The target is a DUF982 domain-containing protein from Phnomibacter, or possibly one domain of it. Its site is mostly helical, with aromatic patches beside a run of charged and polar side chains. The binder is an antibody Fv with a heavy chain (HC) and a light chain (LC). Every structure and binding effect described here is computed, not measured.

Target sequence: MRNFTPEDLIAFHYNESSLTDTVAIAEALESSWPLQEKYRVIQDAARSLDRAKTAPRRQSVEAILAYGMAEIDTPTME

Starting Fv: VH: EVQLEQSGAELMKPGASVKISCKATGYSIKRSYLEWIKQRPGHSLEWIGEIAPDRGSKYYNEKVKGKVTFTADASSNTAYMQLSSLTSEDSAVYYCARGPPAFAYWGQGTTLTVSS VL: DIELTQSPATLSVTPGDSVSLSCRASQSVSNFLHWYQQKSHESPRLLIKYASLRQSGIPSRFSGSGSGTDFTLSINSVETEDFGVYFCQQGYDLPYTFGGGTKLDIK

A model of the two together, with the target as the first chain:
Amino acid sequence: MRNFTPEDLIAFHYNESSLTDTVAIAEALESSWPLQEKYRVIQDAARSLDRAKTAPRRQSVEAILAYGMAEIDTPTME
Amino acid sequence: EVQLEQSGAELMKPGASVKISCKATGYSIKRSYLEWIKQRPGHSLEWIGEIAPDRGSKYYNEKVKGKVTFTADASSNTAYMQLSSLTSEDSAVYYCARGPPAFAYWGQGTTLTVSS
Amino acid sequence: DIELTQSPATLSVTPGDSVSLSCRASQSVSNFLHWYQQKSHESPRLLIKYASLRQSGIPSRFSGSGSGTDFTLSINSVETEDFGVYFCQQGYDLPYTFGGGTKLDIK
């Protein structure tokens, strides 16, 4: 069995692997419990990262506006 | 060859509890996720959740949290799903299947009927 | 939860016809889209995994395509044994979800 890195599994998760690697990883996931466990960790991390990217960006937007809006700053409460 | 054999049909009263078994042959249940799926008559399939018997970790669909409990016994190579506080909404065929994301091996199904 | 919408709900064909069944996801599931066949009083049978990979033992007249949100199961030259209900399932994000199914009937 080929040894797959975390980067290989991340690429697989996002459908960014070659056809050859996609087939190999798909087959390996069905037969290797250690690989399945590694992939679940990757899968969970990817979900958490996606949530962080969609987490409230208000504070980040407000910081950018405060920085770049020297002449006009119009954010109101609410 | 990989096979999943489920316990037989159950006729239960509202408010009771039931435990459905899924015995694996041809592989060790400690080497994969085991999935549970519900199918009400004339409806699509609904994923209930999974157990990883090696570590005892479990994931339940939020729709069934508090209703369903997964267990497994490695010495008998058998997984179990217990449903509690049964209602008529629990009447369905319940399948076990071997994970991961694609389910290649399914049990034969266990029909649960809940009626007064 | 990722919603899978299958169309059409029912498809009536004559043996020998070629058909395409659609599955659309409410958000990207990458290529983690799998297809199953279920006949009356039977367990589902895996046909296609990861959008396009045919499961061992599945006839070559079955093929799958798509990625992201739009997926297709194709059956080239339908045989009488192909009648039943077809479900798509995403394995990308928990909870795993199934489509509502497409019933393939003889015309």
């Amino acid at each position: 069995m080929r040894n797959f890195t975390p980067e290989d599994l991340i690429a697989f998760h996002y459908n960014e692997s070659s056809l050859t690697d996609t087939v190999a990883i798909a087959e390996a996931l069905e037969s290797s419990w250690p690989l399945q466990e590694k992939y679940r960790v990757i899968q969970d991390a990817a979900r958490s990262l996606d949530r962080a990217k969609t987490a409230p960006r208000r504070q980040s937007v407000e910081a950018i506006l405060a920085y770049g809006m020297a002449e006009i700053d119009t954010p109101t409460m609410e | 060859e990989v096979q999943l054999e489920q316990s037989g049909a159950e006729l239960m009263k509202p408010g009771a509890s039931v435990k459905i078994s899924c015995k694996a042959t041809g592989y060790s249940i400690k080497r994969s996720y085991l999935e549970w799926i519900k199918q009400r008559p004339g409806h699509s399939l609904e994923w209930i959740g999974e157990i990883a018997p090696d570590r005892g970790s479990k994931y339940y669909n939020e729709k069934v949290k508090g209703k369903v409990t997964f267990t497994a016994d490695a010495s008998s190579n058998t997984a179990y799903m217990q449903l509690s506080s049964l209602t008529s909404e629990d009447s369905a065929v319940y399948y076990c299947a071997r994970g991961p994301p694609a389910f290649a091996y399914w049990g034969q199904g266990t029909t649960l009927t809940v009626s007064s | 939860d990722i919603e899978l919408t299958q169309s059409p709900a029912t498809l009536s064909v004559t043996p020998g016809d070629s058909v395409s069944l659609s599955c659309r996801a409410s958000q990207s599931v990458s290529n983690f889209l799998h297809w199953y066949q279920q006949k009356s009083h039977e367990s589902p049978r895996l046909l296609i995994k990861y959008a396009s990979l045919r499961q061992s033992g599945i006839p070559s007249r079955f093929s799958g395509s798509g990625s992201g949100t739009d997926f297709t199961l194709s059956i080239n030259s339908v045989e009488t044994e192909d009648f039943g209900v077809y479900f798509c399932q995403q394995g990308y994000d928990l909870p795993y979800t199934f489509g509502g199914g497409t019933k393939l009937d003889i015309k």

Numbering is sequential along each chain, and residues without an HC or LC prefix belong to the target. Initially, the HC loops surround W33, while HC E50 and HC R55 form salt bridges with R40 and E37. The LC covers F12, H13, N15, V23 and A26, and its CDR3 reaches Q43 and R47. Each mutant is built on and compared with the template, meaning the best design so far.

In our computational screen, HC Y33W with LC F32Y/Y50L is predicted to weaken binding. In the template, HC Y33 lies against W33 and R40, LC F32 against F12, H13 and Y39, and LC Y50 against F12 and A26. Altering all three rings may spoil their fit, but the mutant cannot be placed reliably, so its contacts are unknown.

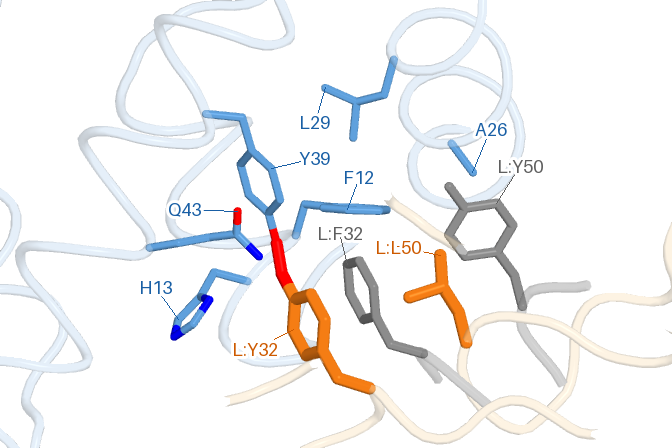
LC F32Y/Y50L near F12, H13, A26 and Y39, with old side chains gray, new ones orange and target residues blue. Only one of the repeated predictions is pictured each time, with dashes for its possible hydrogen bonds; the text counts only contacts that most of the models share.

In the LC L53V/L94T mutant, predicted recognition of the target is poorer than in the template. LC V53 still touches V23, while LC T94 trades packing on R47 for a backbone hydrogen bond to R51. Elsewhere, hydrogen bonds from HC D54 to W33 and LC Y96 to R40 disappear, and new HC contacts with W33 and Q36 apparently do not compensate.

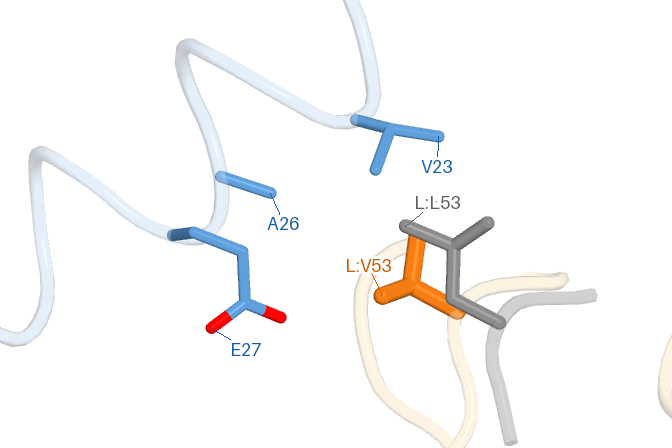
LC L53V beside V23, A26 and E27.

Versus the template, HC P100R with LC S30A is predicted to bind far worse. HC P100, in CDR3, rests on E30 and Q36, and LC S30, in CDR1, hydrogen-bonds to the backbone of H13 and N15. No dependable model of the mutant emerges, but alanine lacks the serine hydroxyl, and a long, charged arginine may fit poorly in the proline's place.

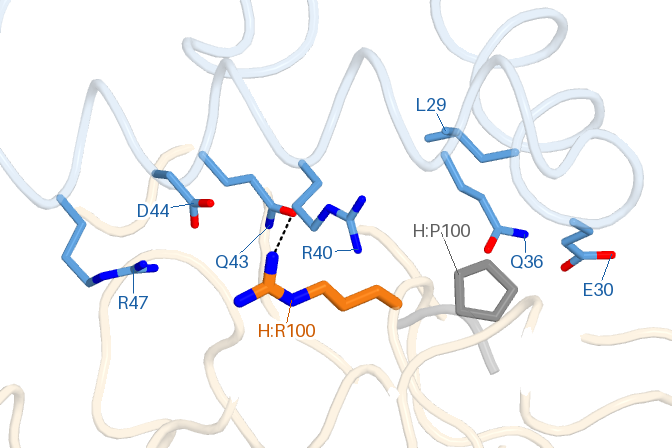
HC P100R with L29, E30, Q36 and R40.

If LC F32I/L94K is made, binding is expected to be better, and this mutant becomes the template. The contacts do not readily explain why. LC I32 keeps only H13 of the phenylalanine's three aromatic partners, and LC K94 gives up packing on R47 to sit near the like-charged R40. One visible gain is that LC S30 now touches Y14.

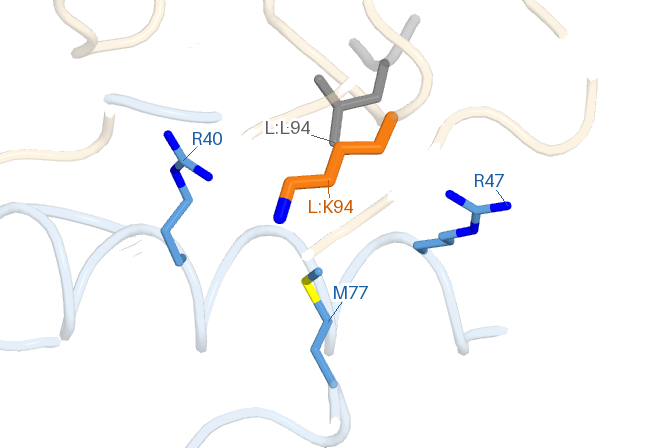
LC L94K with R40, R47 and M77.

For HC R55G with LC G91S, predicted affinity shows a large decline from the template. Glycine removes the HC CDR2 salt bridge to E37, while LC S91 keeps the backbone hydrogen bond to Q43. HC R98 also loses its bond to the E30 backbone. The missing charge pair, a more flexible HC loop or crowding in LC CDR3 could each contribute.

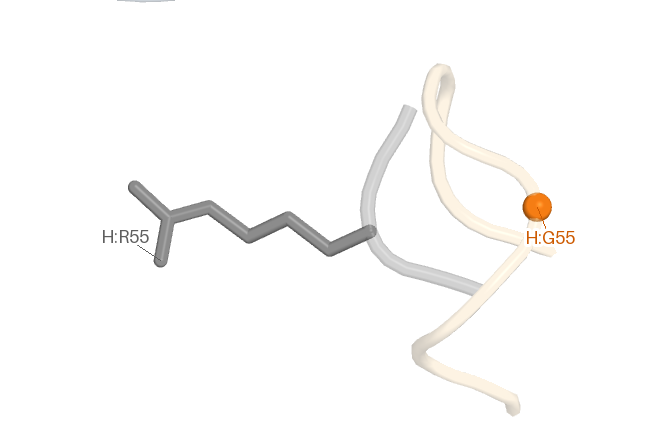
HC R55G, with the old binder laid onto the new pose.

Next comes HC K58A with LC I32F, and the predicted call is reduced binding. Neither residue at HC 58 holds a steady contact with the target. The restored LC F32 regains F12 and Y39, so the contacts alone would suggest an improvement. Isoleucine may suit this template better, or HC K58 may help indirectly.

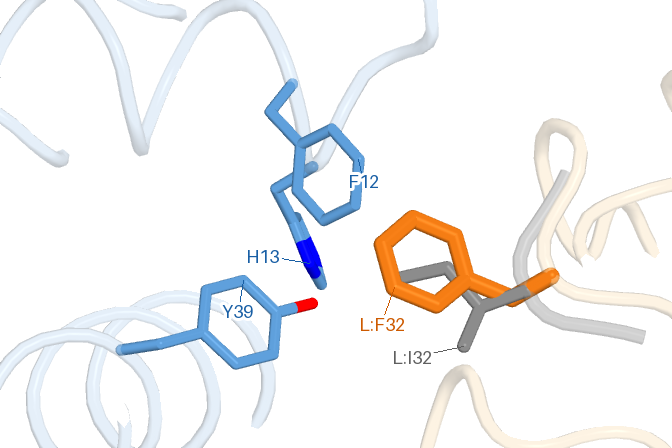
LC I32F beside F12, H13 and Y39.

In the screen, HC E35Q/A52W with LC D93W is predicted to weaken binding greatly. HC Q35 loses the glutamate's salt bridge to R40, and HC W52 presses on W33, which alanine only grazes. LC W93 replaces salt bridges to R47 and R51 with packing on A46, R47 and D50. Two bulky rings may be a poor exchange for two acids facing this arginine-rich helix.

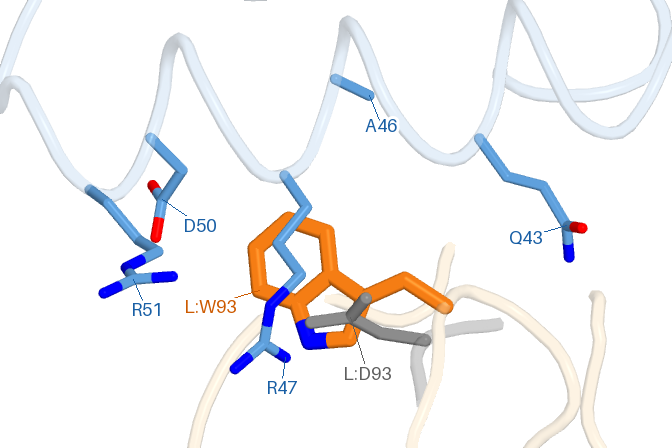
LC D93W with A46, R47, D50 and R51.

In the HC R31L/Y33L/D54R mutant, modelled recognition is far poorer than in the template. HC L31, like the arginine before it, only brushes W33 and Q36, and HC R54 keeps the aspartate's contact with W33. The clearest loss is at HC L33, which touches W33 but no longer Q36 or R40. The broad tyrosine ring probably spans these residues better, though its effect is not isolated.

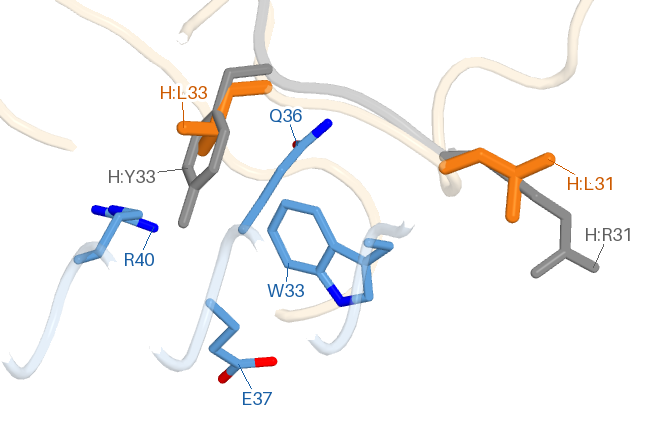
HC R31L/Y33L with W33, Q36, E37 and R40.

Versus the template, HC P100L with LC Y92F is predicted to bind better, and both changes are carried forward. LC F92 retains H13 and the backbone hydrogen bond to Q43 while adding Y14, so a ring without the hydroxyl may settle better into this aromatic patch. HC L100 touches only E30, whereas proline also reaches L29 and Q36. The gain cannot be assigned to either change alone.

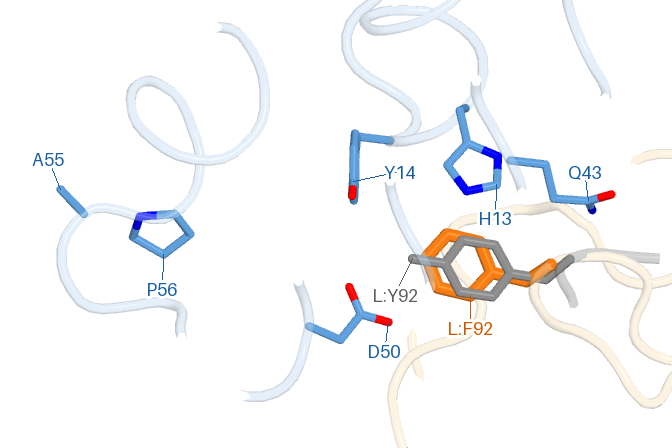
LC Y92F near H13, Y14 and Q43.

If HC G56T and LC G91M/K94D are made, predicted binding is far poorer. In the template, HC G56 has no lasting target contact, LC G91 bonds to Q43 through its backbone, and LC K94 now forms a salt bridge with D44 and a backbone hydrogen bond to R47. The mutant's placement is uncertain, but aspartate could repel D44, and methionine may not fit where glycine sits.

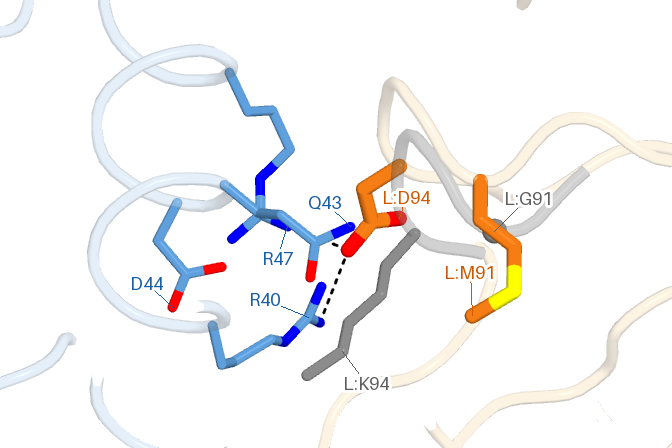
LC G91M/K94D with R40, Q43, D44 and R47.

For HC S57I with LC S30I/F92V, computed affinity declines from the template. HC 57 makes no steady contact either way. LC I30 still touches Y14 but loses the serine's bonds to the H13 and N15 backbone, and LC V92 only grazes H13, giving up Y14 and Q43. The Fv shifts and the HC R55 salt bridge breaks, suggesting that the serine and the ring help position the binder.

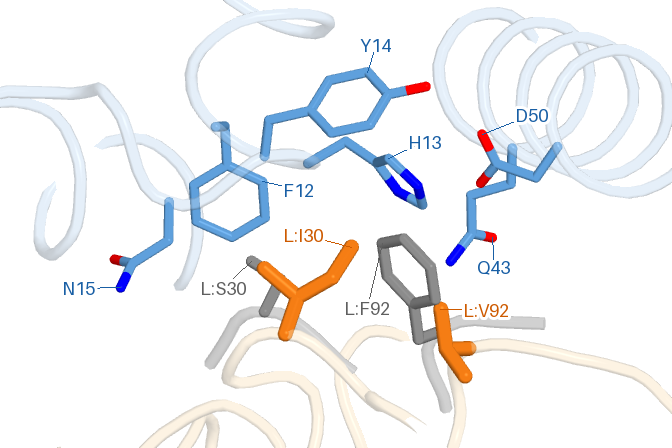
LC S30I/F92V near H13, Y14, N15 and Q43.

Turning to HC G99Y with LC Y50K, the prediction is sharply reduced binding. HC Y99 adds bulk to CDR3 but, like glycine, scarcely reaches Q36 and R40, and nearby HC P101 loses L29 and Y39. LC K50 keeps F12 but drops A26. A flat ring probably covers this nonpolar patch better than lysine, which also fits the earlier mutant carrying leucine here.

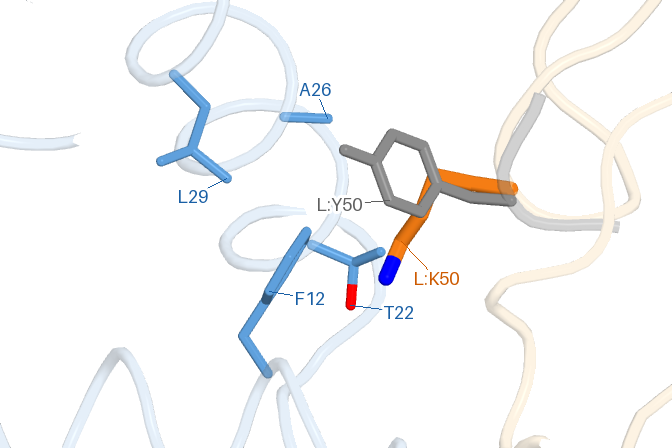
LC Y50K with F12, T22, A26 and L29.

In the screen, HC R31E/R55S with LC N31Q is predicted to leave binding about the same, so the template stays. HC E31 swaps packing on W33 for a backbone hydrogen bond to Q36, and HC S55 loses the E37 salt bridge. LC Q31 stays against N15 and now bonds to the backbone of F12 and N15, while HC D54 gains a hydrogen bond to W33. These gains may offset the bridge, which appears not to be essential.

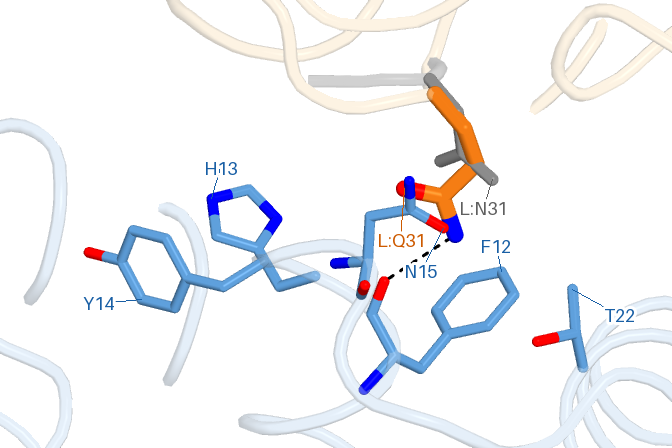
LC N31Q beside F12, H13, Y14 and N15.

In the mutant combining HC G56D and LC L53F, predicted recognition is poorer than in the template. HC D56 finds no stable partner, LC F53 adds T22 to the existing V23 contact, and HC L100 moves from E30 to Q36. These contacts offer no clear reason for the decline.

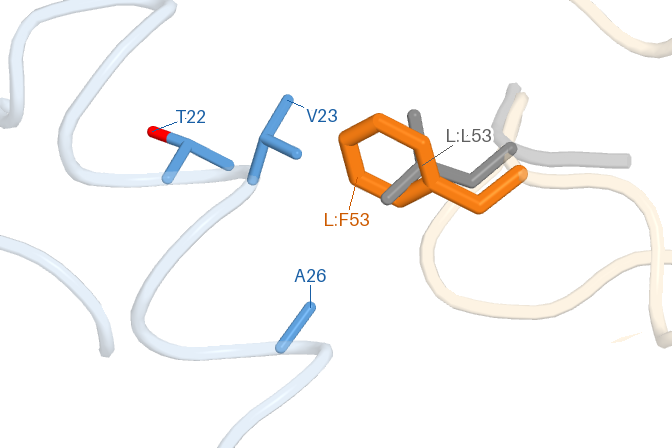
LC L53F with T22, V23 and A26.

Versus the template, HC R31K/P101N with LC D93G is predicted to bind better and becomes the new template. HC K31 keeps the contact with W33. HC N101 gives up the proline's packing on L29 and Y39 and only skims Y39, R40 and Q43. LC G93 loses the salt bridge to R47, and HC E35 loses its bridge to R40. Meanwhile, HC L100 leaves E30 to lie against L29, Q36 and Y39. The changes may together let this leucine reach a more hydrophobic seat, so it pays to inspect the neighbors of a changed residue too.

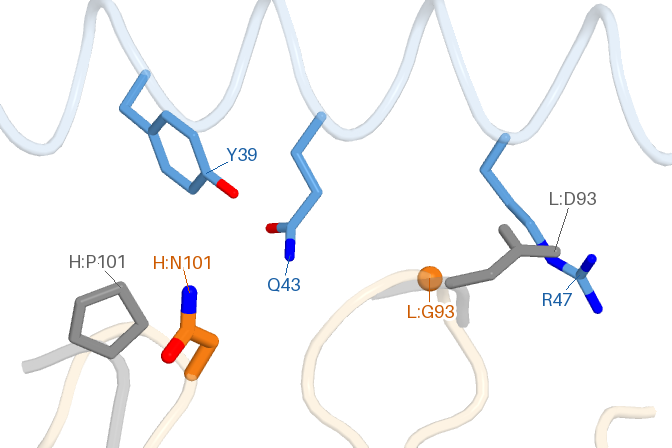
HC P101N and LC D93G near Y39, Q43 and R47, with the old binder laid onto the new pose.

This last mutant is the best overall and is predicted to bind far better than the starting Fv, with a confidently modelled interface. It carries HC R31K/P100L/P101N and LC F32I/Y92F/D93G/L94K.

Final Fv: VH: EVQLEQSGAELMKPGASVKISCKATGYSIKKSYLEWIKQRPGHSLEWIGEIAPDRGSKYYNEKVKGKVTFTADASSNTAYMQLSSLTSEDSAVYYCARGLNAFAYWGQGTTLTVSS VL: DIELTQSPATLSVTPGDSVSLSCRASQSVSNILHWYQQKSHESPRLLIKYASLRQSGIPSRFSGSGSGTDFTLSINSVETEDFGVYFCQQGFGKPYTFGGGTKLDIK

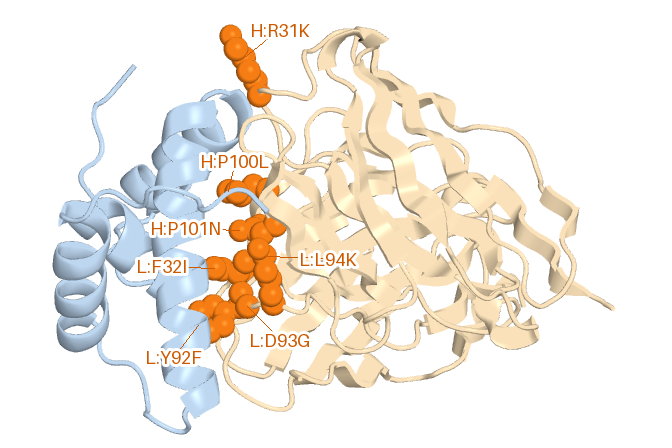
The whole final complex, with the target pale blue, the binder pale orange and side chains that differ from the start as orange spheres.

Since every mutant combines changes, preferences at single positions remain inferences. The predictions favor aromatic rings at HC 33 across W33, Q36 and R40, at LC 50 over F12 and A26, and at LC 92 against H13 and Y14. They favor aliphatic side chains at HC 100 against L29 and Y39, at LC 32 against H13, and at LC 53 against V23. Around N15, the favored residues are polar, with LC S30 and LC N31 supplying hydrogen bonds. Complementary charges complete the interface: HC E50 with R40, LC K94 with D44, LC K49 with E30 and, more dispensably, HC R55 with E37.

The predictions disfavor mutants that replace those rings with nonaromatic side chains, remove the LC S30 hydroxyl, put an acid opposite D44 or place arginine at HC 100. They also favor keeping HC 99, LC 91 and LC 93 small, even where a bulkier side chain would touch more of the target.